Researcher: The target is a DUF3859 domain-containing protein from Aliiroseovarius sp.: MLRALIFLASLMPLAALADPQVLSVQSGFLCNVIDSGTELAEDTLEGHTDLMDAHMLRVIPTSIAPAAKGIHIGVVLQRDPAYTSPIRAVTTHPPMGPEGVTQQSFFTNQTPDGLIGVGWEFEFAYEMLPGDWSISLYDGDVLLHRAQFTVVPPALFPQDISICDGGPELLS

The starting nanobody, numbered sequentially like the target, is: QVQLQESGGGLVQAGGSLRLSCAASGSISKDDLLTWYRQAPGKQREWVATMSSSSRKGYASSVEGRFTLSRDNAKNTVYLQMNSLKPEDTAVYYCNLATWTDPYWGQGTQVTVSS

The two are predicted to dock like this:
Amino acid sequence: MLRALIFLASLMPLAALADPQVLSVQSGFLCNVIDSGTELAEDTLEGHTDLMDAHMLRVIPTSIAPAAKGIHIGVVLQRDPAYTSPIRAVTTHPPMGPEGVTQQSFFTNQTPDGLIGVGWEFEFAYEMLPGDWSISLYDGDVLLHRAQFTVVPPALFPQDISICDGGPELLS
Amino acid sequence: QVQLQESGGGLVQAGGSLRLSCAASGSISKDDLLTWYRQAPGKQREWVATMSSSSRKGYASSVEGRFTLSRDNAKNTVYLQMNSLKPEDTAVYYCNLATWTDPYWGQGTQVTVSS
């Protein structure tokens, strides 16, 4: 008497996979930031955003960052260049400014070969907010990537903050 | 790779104390930071305190002087001692391990401070 045992594989829910248009992504400190202009950005506290040359960026991987002047955190994403729809960058951060804004966004540029560079520079004292930060990239309603950062007071950062040889130094 | 388990939450009257624990399993680097966050209903997750591997400690201004971090390296556990609790401290408290690559999160422990 032969009994066939049917093995039902337990299908655990798969974690959300990266969108197929994303070929690679790095997030961390942005080094070699080359300013290439300014665009209006109504959904930001300053009303504009600075453009970066995405091909010149060097990424030092991290999810920990000091809230120190001159530090850049961000994302460099290589998109399949067949995709040309607008990409929205969204930075989420602790309550900032007198209105307690927690989110700022703008449309980013993409190079002809599909490279996108998006960052946040800690520049002013009101921006030096320890906490949970993220930078997300969207194609319409489709999340392409979310980079998460634990931002800490500089005294708690475990490394020298002159990471790019031009960044602020940590106080010891 | 790393699993975090919070414990020690509960209901307490204003002015009371609780001690939260965050037990870590797995490999932890010397550069990793153990951080406590909290999230009250309808609010964004808020940084509370961070412990570095060198035992430096930092606190949000809303809790400094009332909350104290400590660690037991033998148990791979960080503690948050919460004194002089206020109704505003009511939240889910999350343990987070911040690393160079990916953060790790616990599932949270509820702290409720009644007036």

Modeller: Every structure and outcome here comes from prediction, and none from a binding measurement.

Researcher: After changing the binder's aspartate 31 to lysine, in CDR1, does it bind more or less avidly?

Modeller: Less avidly, the prediction suggests. Asp31 rests on the target's Pro158 and hydrogen-bonds to its Gln159. Lysine, longer and oppositely charged, may not preserve that fit, though the variant's placement is too uncertain to tell.

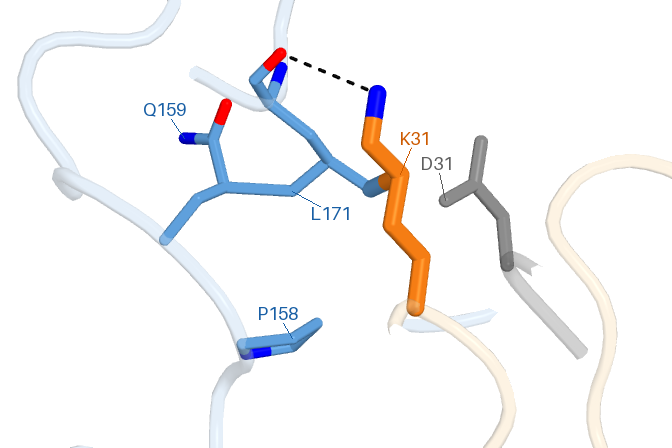
Aspartate 31 to lysine beside the target's Pro158 and Gln159, with the old side chain gray, the new orange and target residues blue. The close-ups each come from a single predicted structure, whose polar contacts are dashed; a bond that most other predictions lack is treated as absent in the text.

Researcher: Is threonine 99 to aspartate, in CDR3, an improvement or a regression?

Modeller: A large predicted regression. Thr99 hydrogen-bonds through its backbone to the target's Ser63, while the variant finds no reliable position. Any residue has that backbone, so the side chain presumably matters indirectly.

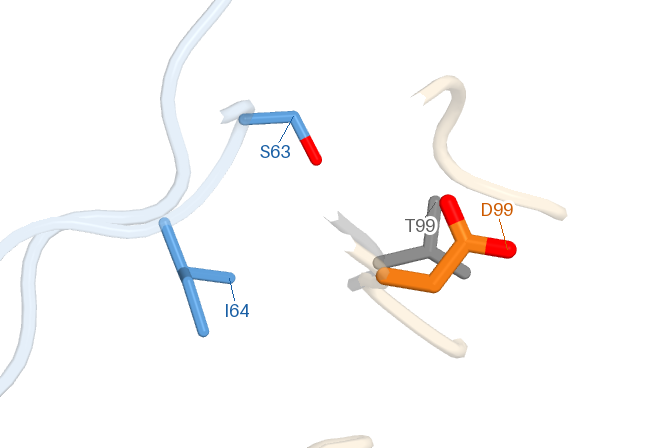
Threonine 99 to aspartate, with the target's Ser63 and Ile64.

Researcher: Does glycine 58 to tryptophan, in CDR2, enhance binding?

Modeller: No, predicted binding falls sharply. Gly58 only grazes the target's Leu156, and the variant cannot be placed with confidence. There may be no room for a large ring.

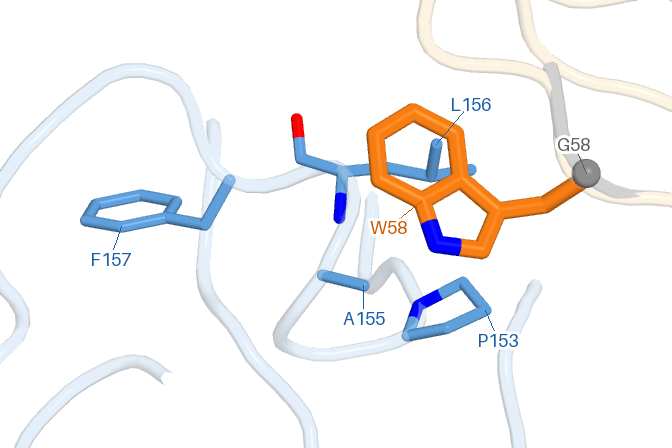
Glycine 58 to tryptophan, overlaid on the earlier pose near the target's Pro153 and Leu156.

Researcher: With tryptophan 100 to arginine, in CDR3, is binding more or less avid?

Modeller: More avid in the model, so this becomes the reference. Trp100 lies against the target's Phe29, Thr62, Phe157 and Gln159. Arginine gives those up, keeps the backbone pairing with the target's Ser63, and reaches its Asp160 backbone and Ile161. The binder's Lys30 gains a salt bridge to Asp160. Binder Asp31 trades its hydrogen bond for contact with Ile161, close to Asp160's like charge. Positive charge plausibly suits this acidic spot.

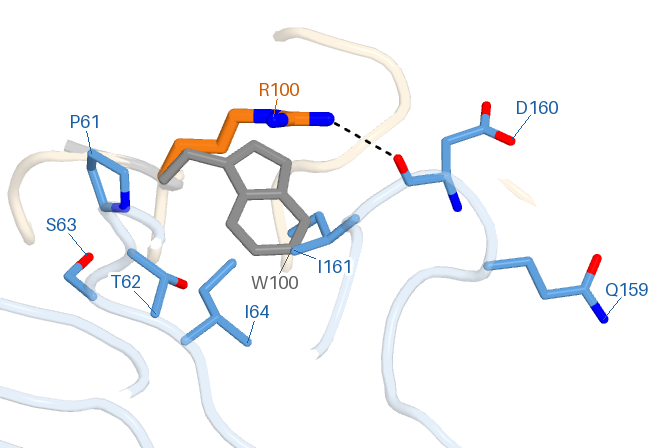
Tryptophan 100 to arginine, with the target's Ser63, Asp160 and Ile161.

Researcher: Is lysine 57 to arginine, in CDR2, better or worse than the reference?

Modeller: Neither; it is predicted to perform on par, and Lys57 stays. Both are positive and merely brush the target's Leu156.

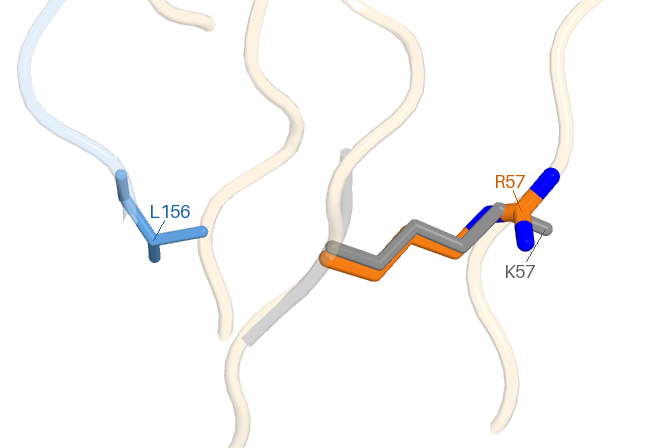
Lysine 57 to arginine beside the target's Leu156.

Researcher: Does threonine 99 to isoleucine strengthen binding?

Modeller: No, it greatly reduces computed binding, leaving no dependable pose to show the backbone bond to the target's Ser63. Isoleucine retains threonine's branching and aspartate is polar, so neither property alone seems sufficient.

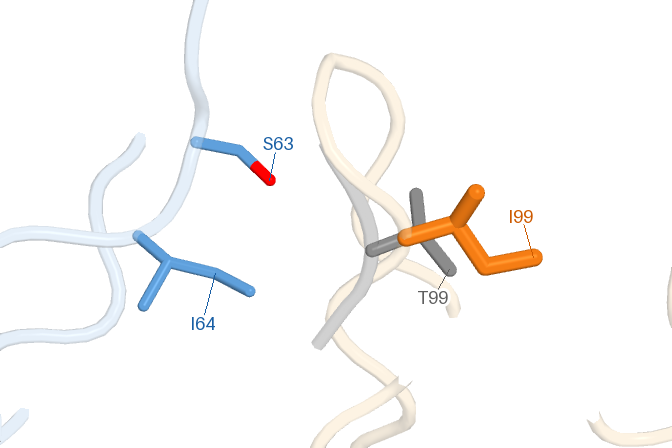
Threonine 99 to isoleucine, with the target's Ser63 and Ile64.

Researcher: Take lysine 30 to glutamine, threonine 35 to proline, threonine 50 to phenylalanine and asparagine 96 to tyrosine together. More avid or less?

Modeller: Far less, by prediction, with no trustworthy placement. In the reference, Lys30 pairs with the target's Asp160, Thr50 sits against its Leu156, and Thr35 and Asn96 skim its Thr150. Lost charge, added bulk or a strand-disrupting proline could each be responsible.

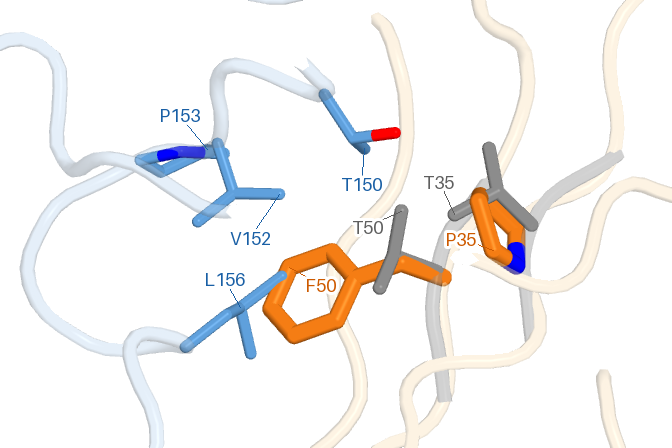
Threonine 50 to phenylalanine and threonine 35 to proline, overlaid on the earlier pose near the target's Thr150 and Leu156.

Researcher: Is alanine 98 to tyrosine, in CDR3, a step forward or back?

Modeller: A long step back in the prediction. Ala98 nestles against the target's Ile64 and Thr150, whereas the variant has no settled pose. A space that fits a methyl group probably cannot take a ring.

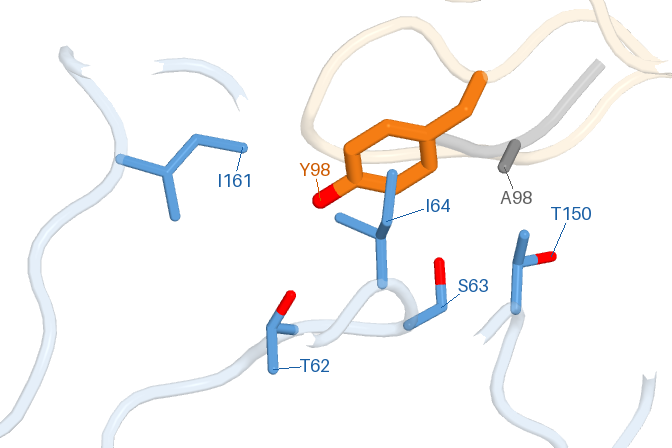
Alanine 98 to tyrosine, with the target's Ile64 and Thr150.

Researcher: Is binding enhanced by combining aspartate 31 to glycine, arginine 56 to aspartate, alanine 98 to leucine and aspartate 102 to glutamate?

Modeller: No, modelled binding drops steeply and the pose becomes uncertain. Asp31 had contacted the target's Pro158 and Ile161, Arg56 had bonded to its Ala155 and Phe157 backbone, and Asp102 had grazed its Ser63. Leucine may crowd Ala98's space, but no change is isolated.

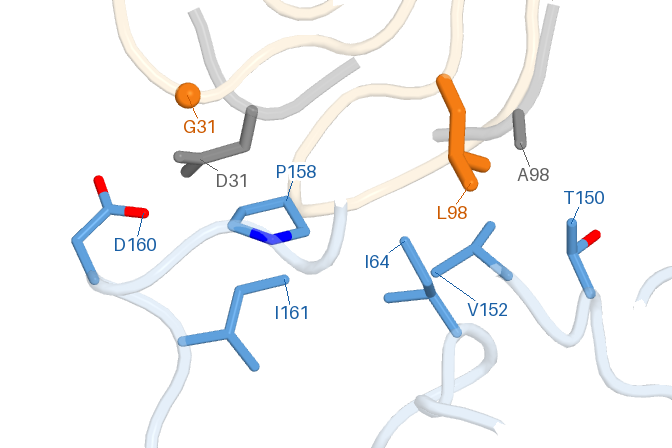
Aspartate 31 to glycine and alanine 98 to leucine, with the target's Ile64, Thr150, Pro158 and Ile161.

Researcher: How avid is the binder with alanine 98 to valine, arginine 100 to histidine, threonine 101 to serine and proline 103 to leucine?

Modeller: Much less avid, the model suggests, and not reliably positioned. Thr101 and Pro103 hardly meet the target, so I suspect extra bulk at 98 or losing Arg100's reach to the target's Asp160, although this round cannot separate the causes.

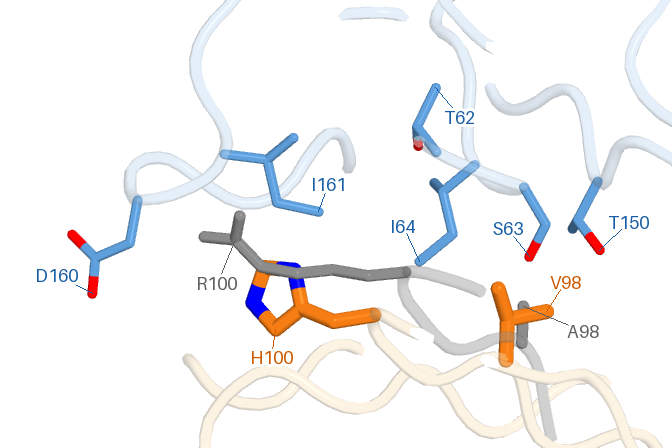
Arginine 100 to histidine and alanine 98 to valine, overlaid on the earlier pose near the target's Ser63, Ile64 and Asp160.

Researcher: Is leucine 33 to valine, in CDR1, an improvement or a regression?

Modeller: A predicted improvement, and the new reference. Leu33 touches the target's Ile64, Val152 and Pro158. Valine lets go of Val152, while the binder's Asn96 gains a hydrogen bond to the target's Thr150. A shorter hydrophobic side chain may let the surfaces settle together.

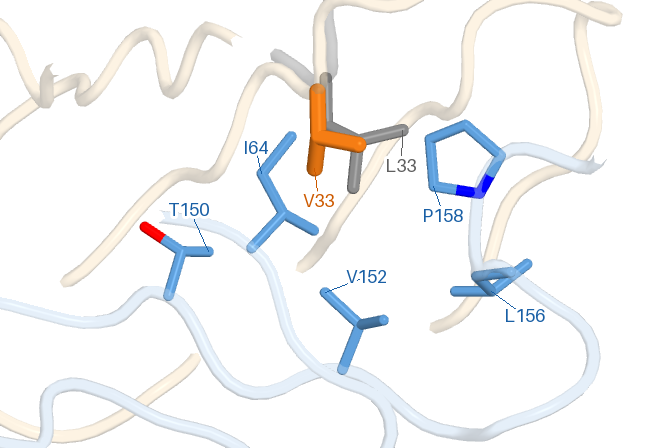
Leucine 33 to valine, with the target's Ile64, Val152 and Pro158.

Researcher: Does arginine 56 to glutamine, in CDR2, enhance binding?

Modeller: No, it lowers predicted binding. Arg56 lies along the target's Leu156 and hydrogen-bonds to its backbone at Ala155 and Phe157. Glutamine makes only glancing contact, probably lacking the reach.

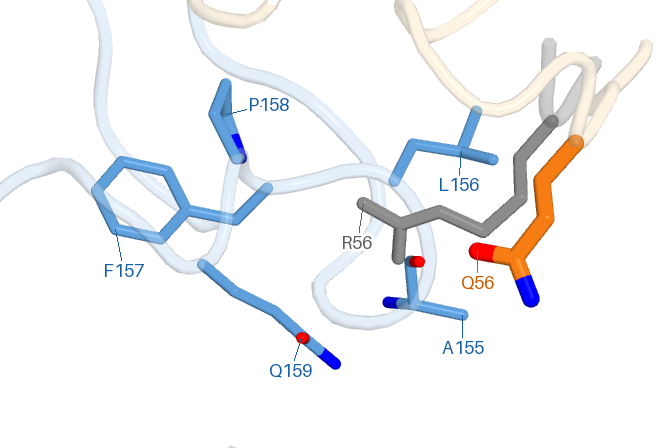
Arginine 56 to glutamine, with the target's Ala155, Leu156 and Phe157.

Researcher: After isoleucine 28 to phenylalanine, in CDR1, is binding tighter or looser?

Modeller: Apparently neither; computed binding looks unchanged, and the reference stands. Neither residue makes lasting contact with the target.

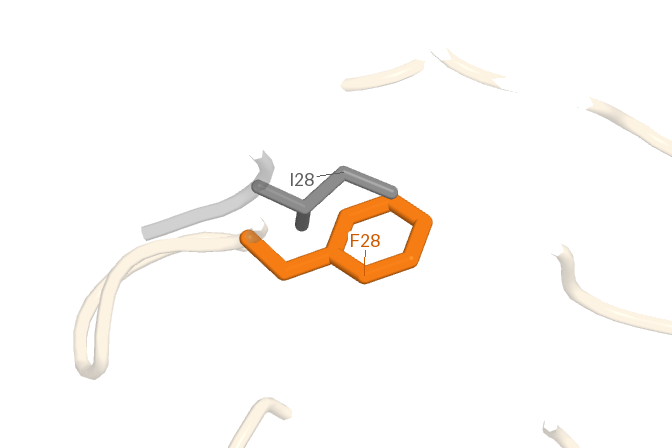
Isoleucine 28 to phenylalanine, with no target residue near enough to draw.

Researcher: Is aspartate 31 to tyrosine a gain or a loss?

Modeller: A predicted loss. Tyrosine drops Asp31's contact with the target's Ile161, and the binder's Asp32 now sits near the target's Asp160, so like charges still meet. Despite new contacts elsewhere, the Lys30 salt bridge and hydrogen bonds from binder Arg56 and Asn96 disappear. As with lysine, a long side chain seems unsuitable.

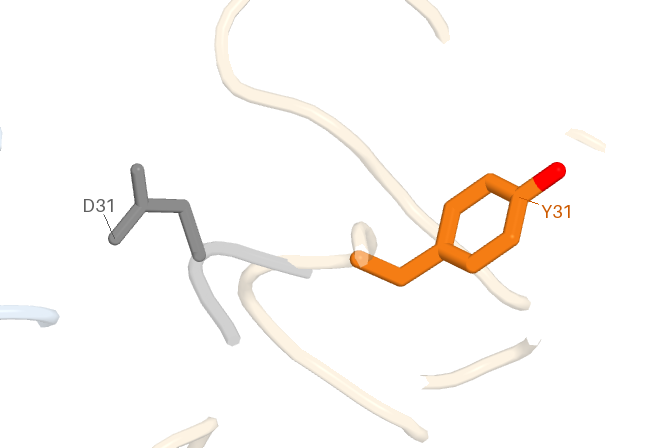
Aspartate 31 to tyrosine, with the old binder overlaid on the new pose and no target residue near enough to draw.

Researcher: Does valine 33 to alanine help binding?

Modeller: No, it cuts predicted binding sharply. Alanine loses the target's Pro158 and scarcely reaches its Ile64. New hydrogen bonds from the binder's framework Tyr37 and Gln44 do not compensate. Valine seems the right size, between leucine and alanine.

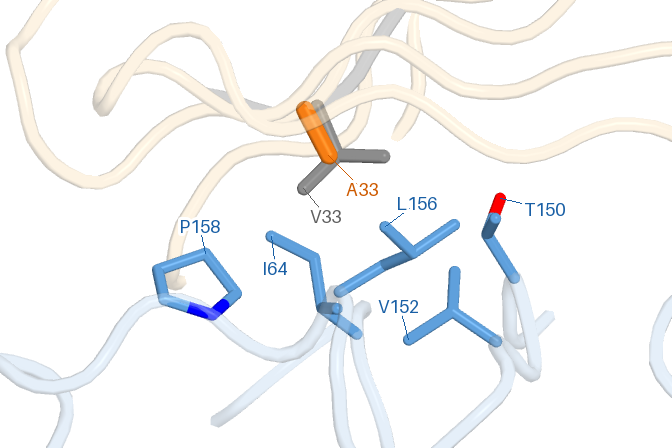
Valine 33 to alanine, with the target's Ile64 and Pro158.

Researcher: What about valine 33 to alanine with arginine 100 to asparagine, aspartate 102 to serine and proline 103 to threonine: more avid or less?

Modeller: Less, in the model, though the drop is smaller than with Ala33 alone. Ala33 holds the target's Ile64 but loses its Pro158. Asn100 shifts its backbone pairing from the target's Ser63 to Thr62 and releases Ile161, and the binder's Lys30 salt bridge goes. Ser102 keeps a backbone bond to Ser63, and Thr103 stays peripheral. Which change softens the drop is unclear.

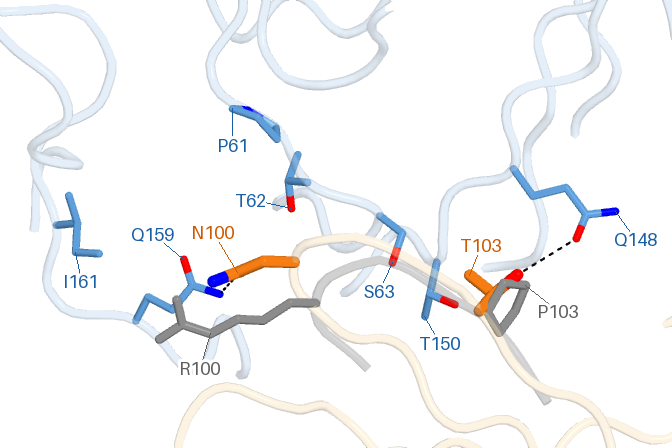
Arginine 100 to asparagine and proline 103 to threonine, with the target's Thr62, Ser63, Gln148 and Ile161.

Researcher: Is lysine 30 to phenylalanine, in CDR1, an improvement or a regression?

Modeller: A regression, as predicted binding goes. The uncharged ring cannot form the salt bridge and only skims the target's Pro158 and Asp160. The binder's Arg56 also loses its bond to the target's Phe157.

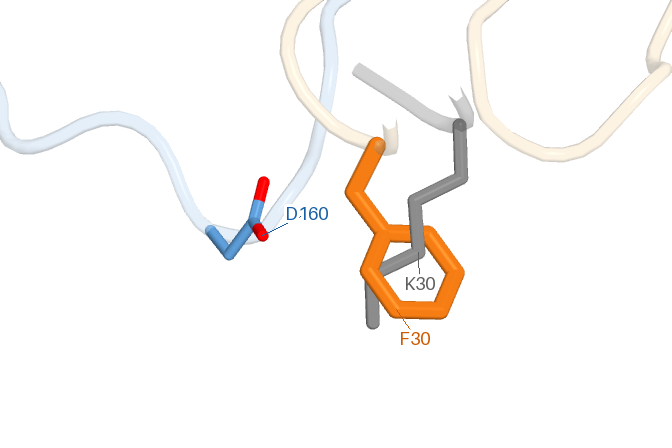
Lysine 30 to phenylalanine beside the target's Asp160.

Researcher: Do isoleucine 28 to phenylalanine, aspartate 31 to asparagine, serine 52 to asparagine and asparagine 96 to serine together enhance binding?

Modeller: Yes, they enhance predicted binding and are all kept. Asn31 removes the like charge near the target's Asp160 and rests on its Pro158 and Ile161, while binder Lys30 adds packing against Asp160. Asn52, in CDR2, keeps serine's contact with the target's Leu156 and adds a hydrogen bond to its backbone. These gains plausibly outweigh the bonds lost from binder positions 96 and 56 to the target's Thr150 and Phe157. Phe28 stays off the interface and makes no difference alone; the others are not tested singly.

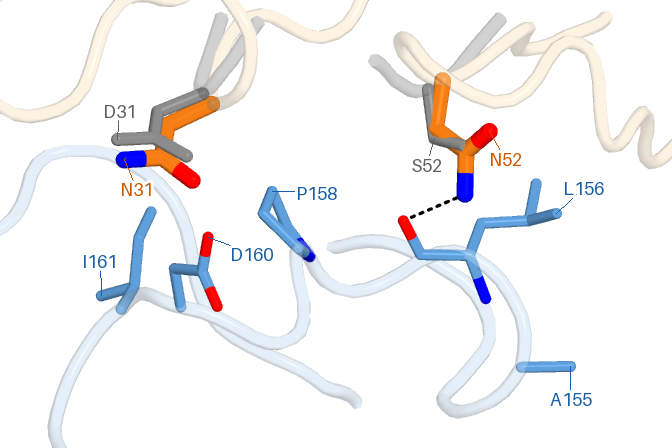
Aspartate 31 to asparagine and serine 52 to asparagine, with the target's Leu156, Pro158, Asp160 and Ile161.

Researcher: Which design is best overall?

Modeller: That one, predicted to bind far better than the start, with a confident interface. It carries Phe28, Asn31, Val33, Asn52, Ser96 and Arg100: QVQLQESGGGLVQAGGSLRLSCAASGSFSKNDVLTWYRQAPGKQREWVATMNSSSRKGYASSVEGRFTLSRDNAKNTVYLQMNSLKPEDTAVYYCSLATRTDPYWGQGTQVTVSS

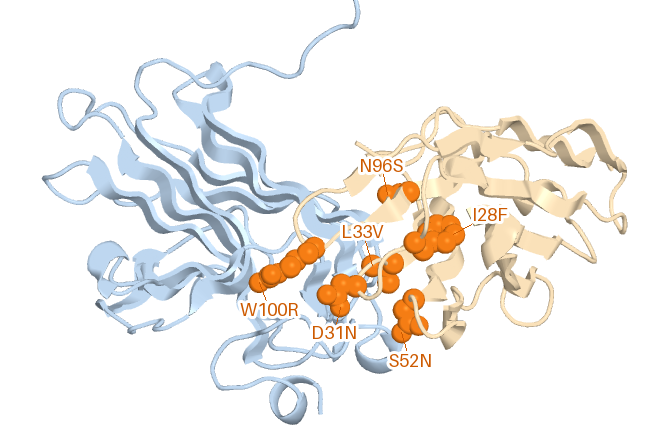
The final complex, with the target pale blue, the binder pale orange and changed side chains as orange spheres.

Researcher: What does this target want from a binder?

Modeller: Around its Asp160 and Ile161, the predictions favor positive Lys30 and Arg100 and, tentatively, a compact neutral Asn31. Its Ile64 suits modest hydrophobic residues, Val33 and Ala98. Its Ser63 takes backbone bonds from binder positions 99, 100 and 102, with threonine preferred at 99. Its Ala155 and Leu156 offer backbone bonds to long Arg56 and to Asn52.

The binder's framework also contributes: Tyr37 and Trp47 cover the target's Gly131, and Arg45 pairs with its Asp132, though none is varied. The predictions argue against bulk at binder positions 31, 58 and 98, shrinking 33 to alanine, and giving up Lys30 or Arg56.